Biochemist: The target is a glucan-binding protein from Eubacteriales, possibly just one domain of it: MVYYRWEQINNAWFAFDADGYAKEGFLFDANYNGWFYVDINSGMKTGWQQINGKWYYFNPVSDGRRGVMLADAWIDGWYVDKNGIWNGKEKNN

The starting nanobody, numbered sequentially along its chain, is: EVQLQASGGGFVQPGGSLRLSCAASGAISNVMAMGWFRQAPGKEREFVSAIVDGGGETHYYADSVKGRFTISRDNSKNTVYLQMNSLRAEDTATYYCAWIVVDSSGRLRTYWGQGTQVTVSS

Predicted structure:
């Protein structure tokens, strides 16, 4: 099981491993049972993000799960697949 | 902010062709999609065609226009085009372009053009 220590620095969240190293990129945290994306400079990403040419959606709501990637879900009429990837599918189209 | 200007509409006989243009102005970045919708009098706005940029460019067409319409883009001009061939009376509508952009906070913004009239009549 992998989980991170999350620290808020200048209103941005960063993830640190058990050895204290800052982690970046796609990170799965077992405490949230979910994926996050962290930029080493700007921190945890929220909302729609283009990563390696693919669009993803990370929860922007400060509800205890901010930053968790949505998957197999409809967001404002757009579908992200089981891997969290937007395939361009529109609601009711 | 993004502003869209659609052009290229007009009168054409059945079987004719038109090419629509939609130029975007402003600093354009983080574009997820761009496309065309149309609305005939007394009808709901309907999807016509779109380009979706999910790391590769994918083109979508409504069934009613497949094989007759071709969507394309010129990124150097921030412009999307709709080549309409073999036009029919039922293609008569106001055509609207739309761009879907992601803002700095990760939220979607949809921008609409004012529309351009296409009339197909003998």
């Amino acid at each position: 099981m992998v989980y991170y220590r999350w620290e808020q620095i200048n209103n941005a969240w960063f993830a640190f491993d058990a050895d204290g190293y800052a982690k970046e990129g796609f990170l799965f945290d077992a405490n949230y049972n979910g994926w996050f994306y962290v930029d080493i400079n700007s921190g945890m990403k929220t909302g729609w993000q283009q990563i390696n040419g693919k669009w993803y959606y990370f929860n922007p709501v400060s509800d205890g799960r901010r930053g968790v990637m949505l998957a197999d879900a409809w967001i404002d009429g757009w579908y992200v697949d089981k891997n969290g990837i937007w395939n361009g599918k529109e609601k009711n189209n | 902010e993004v502003q869209l200007q659609a052009s290229g509409g007009g009168f054409v006989q059945p079987g004719g062709s038109l090419r629509l243009s939609c130029a975007a102005s402003g600093a354009i970045s983080n574009v997820m999609a761009m496309g065309w919708f149309r609305q005939a009098p007394g009808k709901e706005r309907e999807f016509v065609s779109a380009i979706v940029d999910g790391g590769g460019e994918t083109h979508y067409y409504a069934d009613s226009v497949k094989g007759r319409f071709t969507i394309s883009r010129d990124n150097s001009k921030n412009t999307v085009y709709l080549q309409m061939n073999s036009l029919r009376a039922e293609d008569t509508a106001t055509y609207y372009c739309a761009w879907i952009v992601v803002d700095s906070s990760g939220r979607l913004r949809t921008y609409w053009g004012q529309g351009t009239q296409v009339t197909v009549s003998s």

Structural biologist: Every structure and outcome here is a computed view of the interface, with nothing measured at the bench.

Biochemist: In which direction does G55->L push predicted binding?

Structural biologist: Nowhere much, so the starting design stays. It has no reliable docking position, and although leucine in CDR2 settles against target K54, I85 and N87, those contacts bring no clear gain.

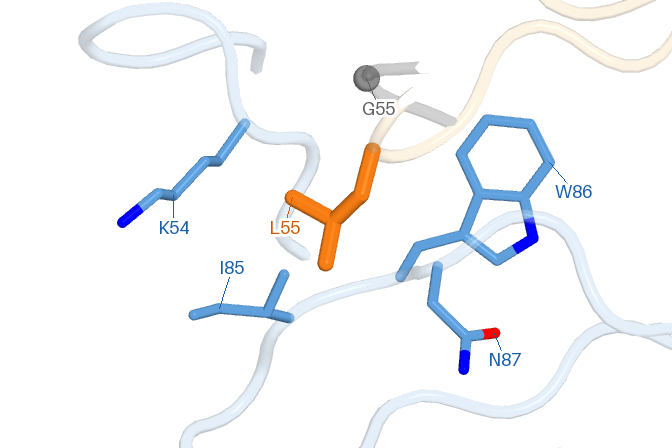
G55->L near target K54, I85, W86 and N87, with the old binder laid onto the new pose; close-ups show old side chains in gray, new ones in orange and target residues in blue. Here and below, any dashes link polar atoms that lie close in one sampled model; the text goes by what most predictions agree on, which may be fewer bonds.

Biochemist: Does V102->I impair modelled binding?

Structural biologist: Yes, it does. This CDR3 side chain grows by one carbon, but neither version docks convincingly, so contacts cannot explain the drop.

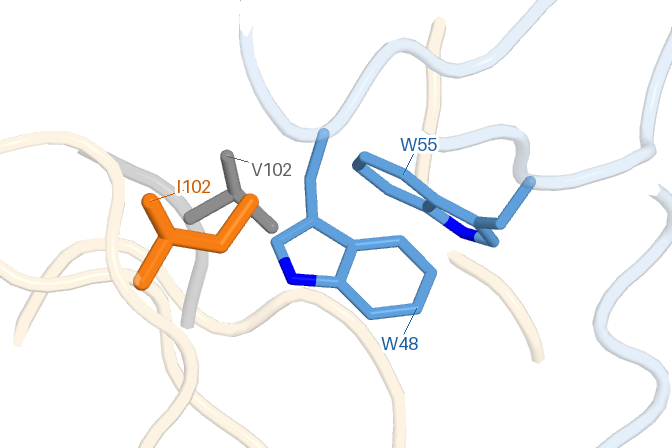
V102->I beside target W48 and W55.

Biochemist: My colleague thinks G106->I binds more poorly than the best design so far. Is that the prediction?

Structural biologist: Yes. Isoleucine adds bulk and restricts the CDR3 backbone, though without a dependable pose the cause is uncertain.

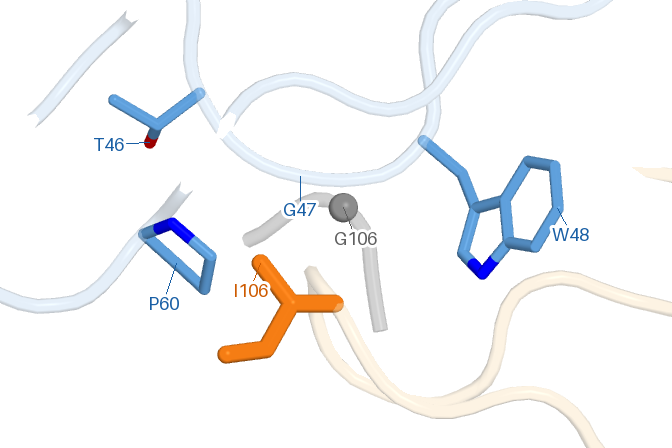
G106->I beside target T46, G47, W48 and P60.

Biochemist: Is G55->R likely to make the binder stickier?

Structural biologist: No, likely less sticky. Unlike leucine at this position, the long, charged arginine yields no settled placement on the target.

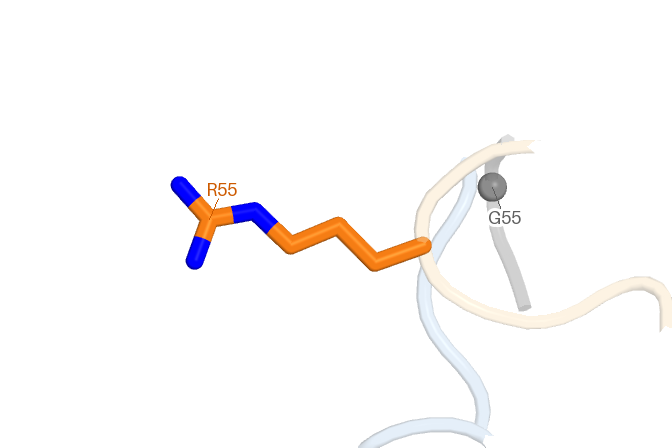
G55->R, with the old binder laid onto the new pose and no target residue close enough to draw.

Biochemist: How would you rate S105->T + L108->F for predicted binding?

Structural biologist: Harmful, most likely. Both CDR3 side chains grow, the docking remains unresolved, and neither swap can be blamed individually.

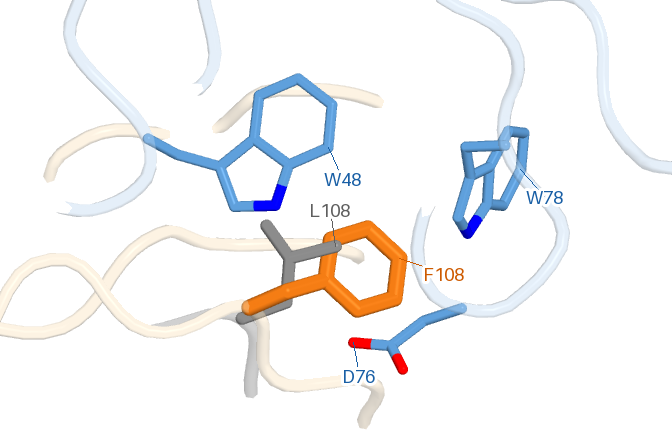
L108->F beside target W48, D76 and W78.

Biochemist: Which way does G54->N move computed binding?

Structural biologist: Upward, making this the best design so far. The binder now takes a definite position, with the backbone of its N54 hydrogen-bonding to target K54. Asparagine may steady the CDR2 turn while offering polar groups to the target.

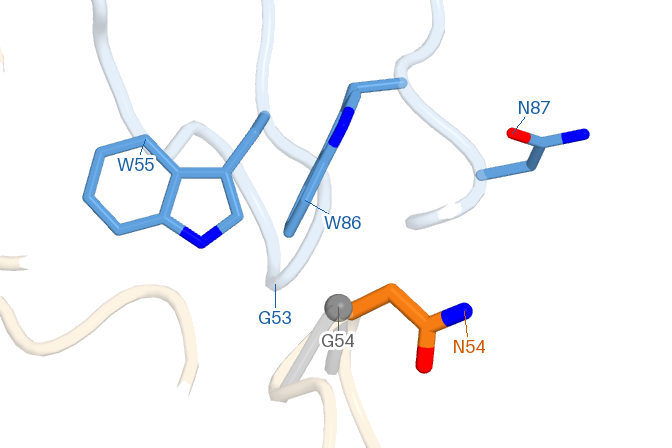
G54->N beside target G53, W55, W86 and N87.

Biochemist: With N54 carried forward, does N30->F + M32->I impair predicted binding?

Structural biologist: Yes, severely. In CDR1, N30 only grazes target W55, while M32 nestles against target W48, W55 and W86. The candidate loses its defined pose. Branched isoleucine may fit those rings less well than flexible methionine, but phenylalanine could also be responsible.

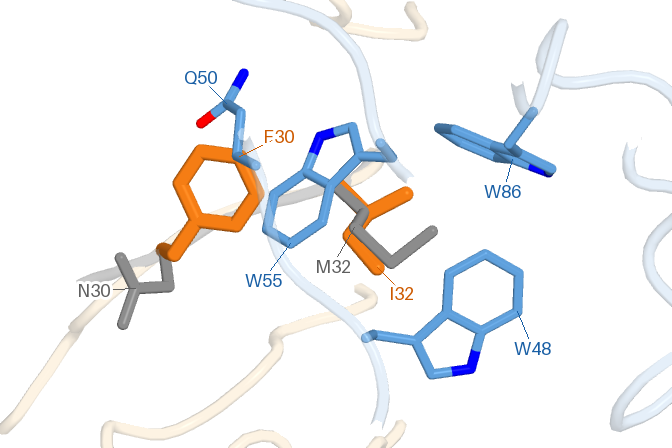
N30->F + M32->I laid onto the earlier pose, near target W48, Q50, W55 and W86.

Biochemist: Is G55->T + G106->L expected to bind more poorly than the best design so far?

Structural biologist: Yes, far more poorly. Binder G55 and G106 make main-chain hydrogen bonds with target G53 and W48, respectively. After the swaps, no reliable pose remains. Such close backbone pairing may be sensitive to side-chain shape at either site.

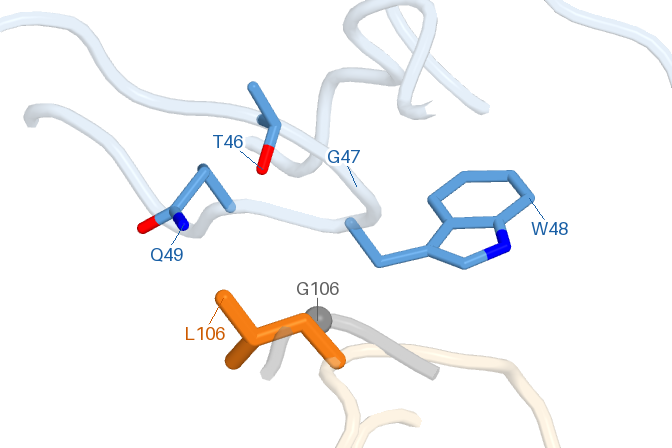
G106->L beside target T46, G47, W48 and Q49.

Biochemist: Is M32->D likely to make it stickier?

Structural biologist: No, likely much less sticky, and the docking becomes uncertain. A short, charged aspartate is presumably a poor substitute for methionine's greasy chain among target W48, W55 and W86.

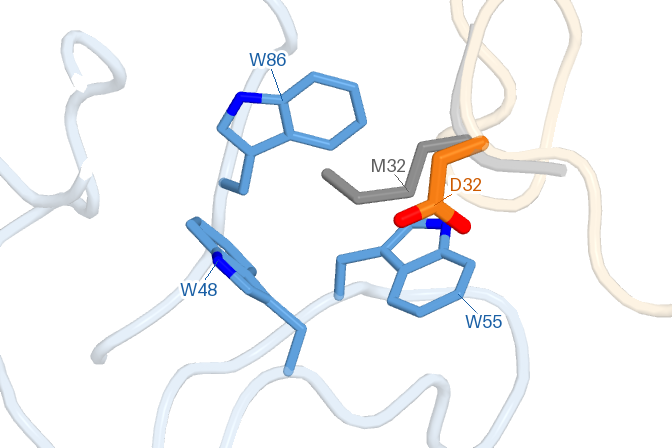
M32->D laid onto the earlier pose, near target W48, W55 and W86.

Biochemist: Rate N30->A + L108->Y as a change to modelled binding.

Structural biologist: Very harmful, most likely. Binder N30 brushes target W55, and L108 rests on target W48 and D76. With one shortened and the other enlarged, the pose is lost, and their effects cannot be separated.

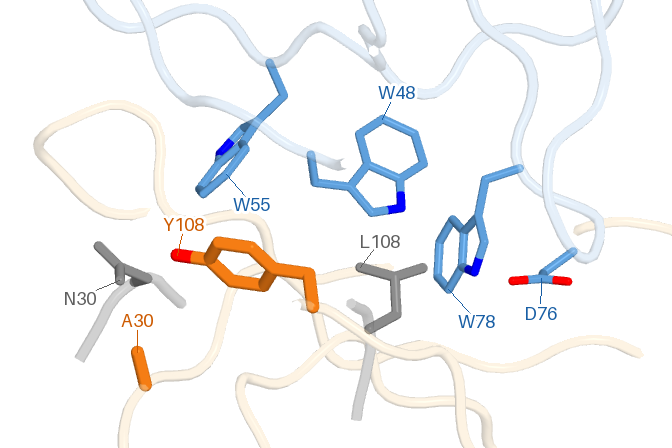
N30->A + L108->Y near target W48, W55, D76 and W78.

Biochemist: Where does M32->V + V102->F send predicted binding?

Structural biologist: Sharply downward, with no trustworthy pose. Binder M32 and V102 both lean on target W48 and W55. Shrinking one and enlarging the other keeps them hydrophobic, which suggests that shape matters too.

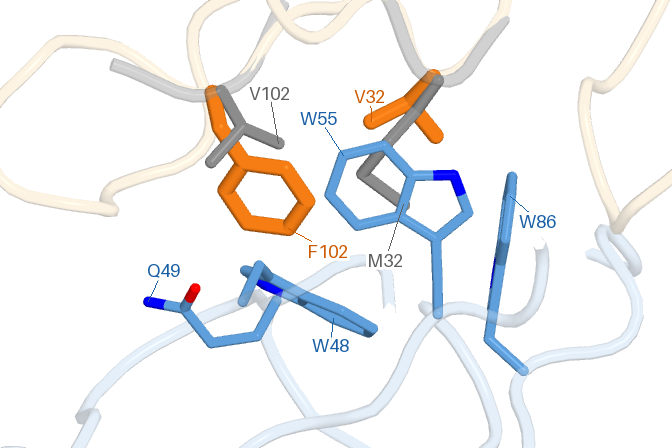
M32->V + V102->F laid onto the earlier pose, near target W48, Q49, W55 and W86.

Biochemist: Does A50->R impair computed binding?

Structural biologist: No, it improves it greatly, and becomes the best design so far. Alanine in CDR2 has no lasting contact. Arginine lies against target W78, hydrogen-bonds to the backbone of target G88 and forms a salt bridge with target E90. Binder Y60, in the framework, also gains contact with G88. Arginine's reach and flat, positive tip plausibly suit an aromatic ring with oxygens nearby.

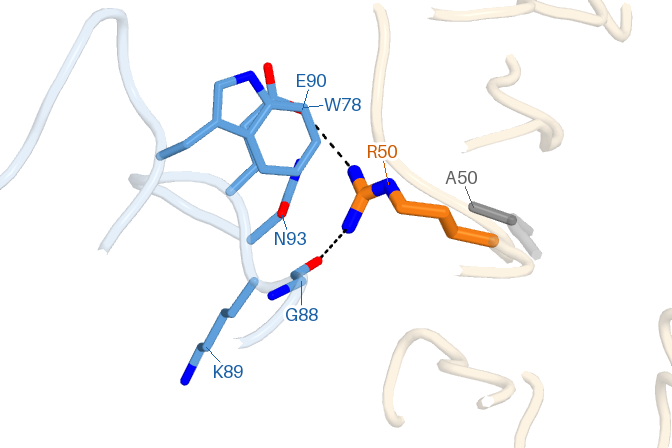
A50->R beside target W78, G88, K89, E90 and N93.

Biochemist: With R50 kept, my colleague expects M32->W to bind more poorly. Do the predictions agree?

Structural biologist: Yes, by a wide margin. Tryptophan retains methionine's contacts with target W48, W55 and W86 and adds W78, but binder I100 loses its hold on W78. The large ring may crowd its neighbors, so touching more residues need not help.

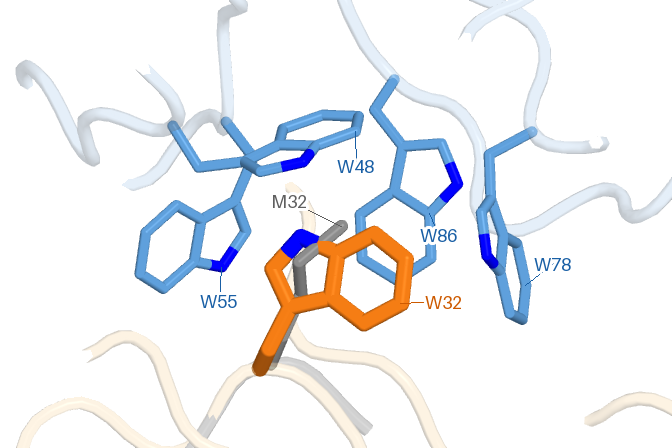
M32->W among target W48, W55, W78 and W86.

Biochemist: Is I100->D + G106->T likely to increase stickiness?

Structural biologist: Yes, likely stickier, and this is now the best design so far. In CDR3, D100 keeps isoleucine's contact with target W78 and adds a salt bridge to target K91. T106 preserves glycine's backbone pairing with target W48, packs against target G47 and hydrogen-bonds to the backbone of target T46.

Binder N30 and N54 also gain contacts with target W55, while binder F47 lets go of target N93. Both swaps add polar partners for the target, but neither earns the credit alone.

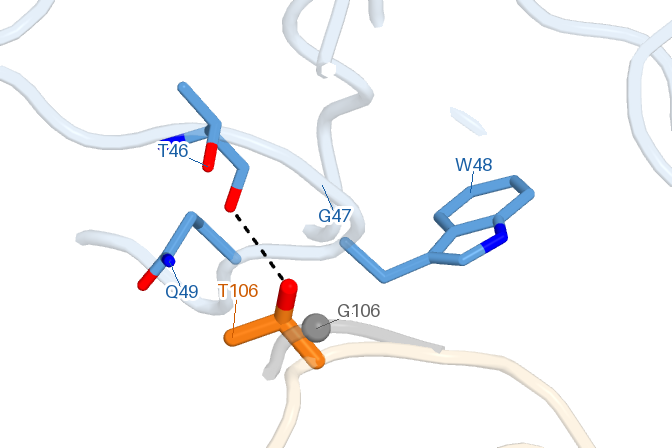
G106->T beside target T46, G47, W48 and Q49.

Biochemist: Building on that, how does R50->H + N54->W rate for predicted binding?

Structural biologist: Very harmful, most likely, with no firm docking left. Binder R50 was engaging target W78 and G88, and N54 was hydrogen-bonding to target K54, W55 and W86. Histidine lacks arginine's reach and tryptophan lacks asparagine's compact amide, so either could matter.

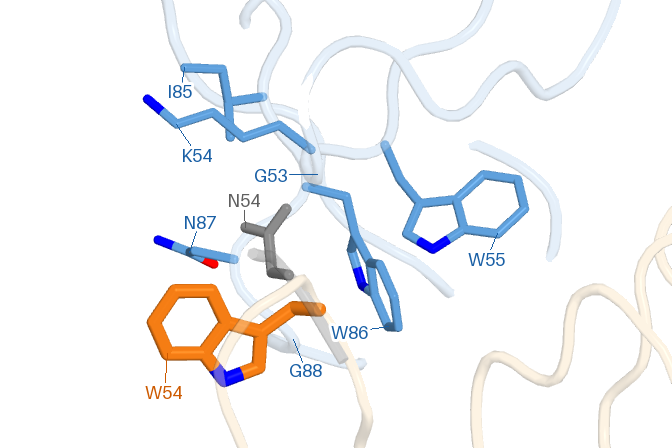
N54->W near target G53, K54, W55, W86 and N87.

Biochemist: In which direction does D53->H push modelled binding?

Structural biologist: Steeply downward. This CDR2 residue keeps its backbone hydrogen bond to target W55, but binder R50 loses its bond to target G88. Aspartate may help shape the loop, though the contacts explain the size of the fall only poorly.

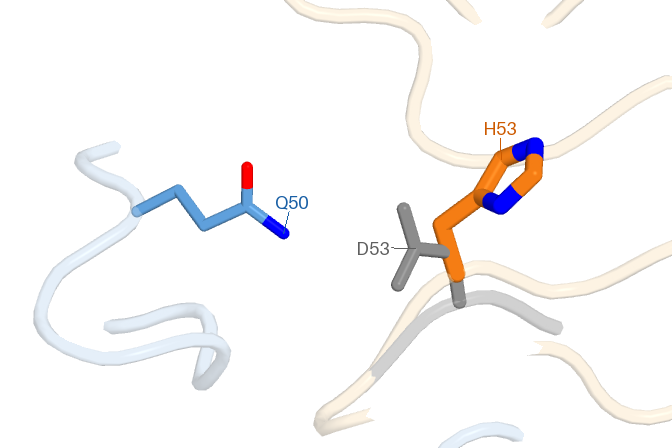
D53->H beside target Q50.

Biochemist: Does N30->I + D53->I impair predicted binding?

Structural biologist: Yes, badly. Both original residues meet target W55, N30 by packing and D53 through its backbone, and the candidate has no dependable pose. That fits a preference for aspartate at 53, although the swap at 30 may contribute.

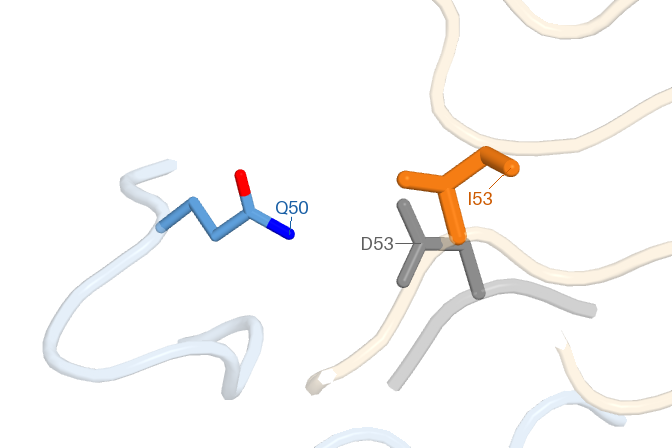
D53->I beside target Q50.

Biochemist: Would my colleague be justified in predicting that L108->R binds more poorly than the best design so far?

Structural biologist: Yes. Leucine rests on target D76, whereas arginine hydrogen-bonds to that residue's backbone, touches target W78 and pairs with target E90. Binder M32 also reaches W78. However, binder N30 leaves target W55, and binder N54 loses its bonds to the backbones of target W55 and W86. The gains seem to come at the expense of CDR2's grip.

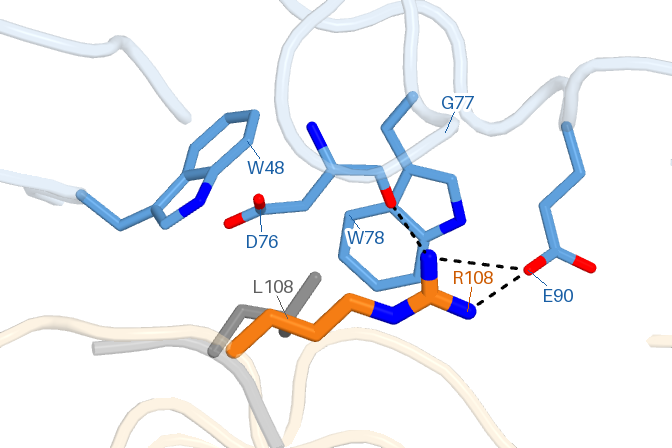
L108->R near target W48, D76, G77, W78 and E90.

Biochemist: Is R50->A + D100->P likely to make the binder stickier?

Structural biologist: No, likely far less sticky. Alanine gives up arginine's contacts with target W78 and G88. Proline still touches W78 but cannot form the salt bridge to target K91. Binder N54 again loses its bonds to target W55 and W86. This agrees with arginine's earlier benefit, though proline's share is unknown.

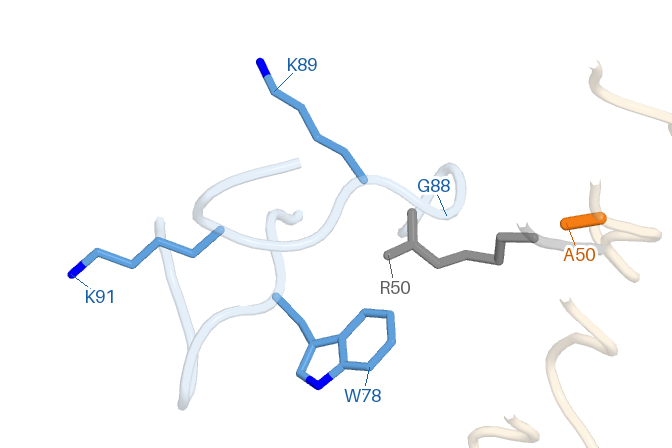
R50->A near target W78, G88, K89 and K91.

Biochemist: Which design is best overall?

Structural biologist: The one carrying A50->R + G54->N + I100->D + G106->T, with a confidently modelled interface and far better predicted binding than the start: EVQLQASGGGFVQPGGSLRLSCAASGAISNVMAMGWFRQAPGKEREFVSRIVDNGGETHYYADSVKGRFTISRDNSKNTVYLQMNSLRAEDTATYYCAWDVVDSSTRLRTYWGQGTQVTVSS

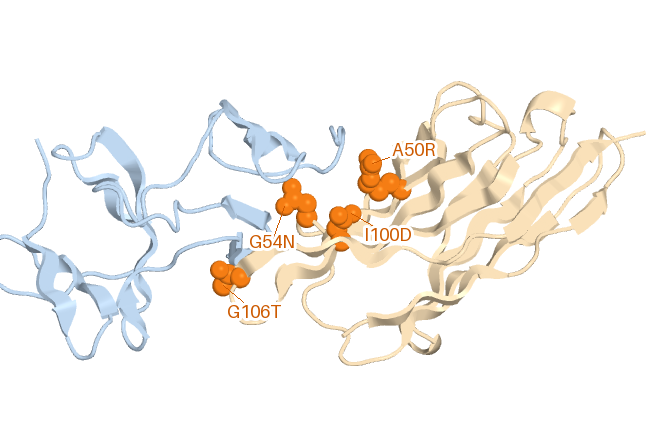
The whole final complex, with the target pale blue, the binder pale orange and side chains that differ from the start as orange spheres.

Biochemist: So what does this target want from a binder?

Structural biologist: The predictions favor well-fitted, modest side chains against its tryptophans. Binder M32 meets target W48, W55 and W86, supported by V102 on W48 and W55, A33 on W78 and W86, and V52 on W86.

Around that core they favor polar anchors: a long, positive R50 for target W78 and G88, and a compact N54 for the backbone of target W55 and W86. Binder D53, G55 and Y60 add hydrogen bonds involving the main chain. Acidic D100 facing target K91 and small, polar T106 along target T46 to W48 are favored as a pair.

They disfavor charge or a bulky ring at binder position 32, replacing D53, and shortening R50. They also disfavor arginine at 108, where new contacts come with the loss of N54's hydrogen bonds to target W55 and W86.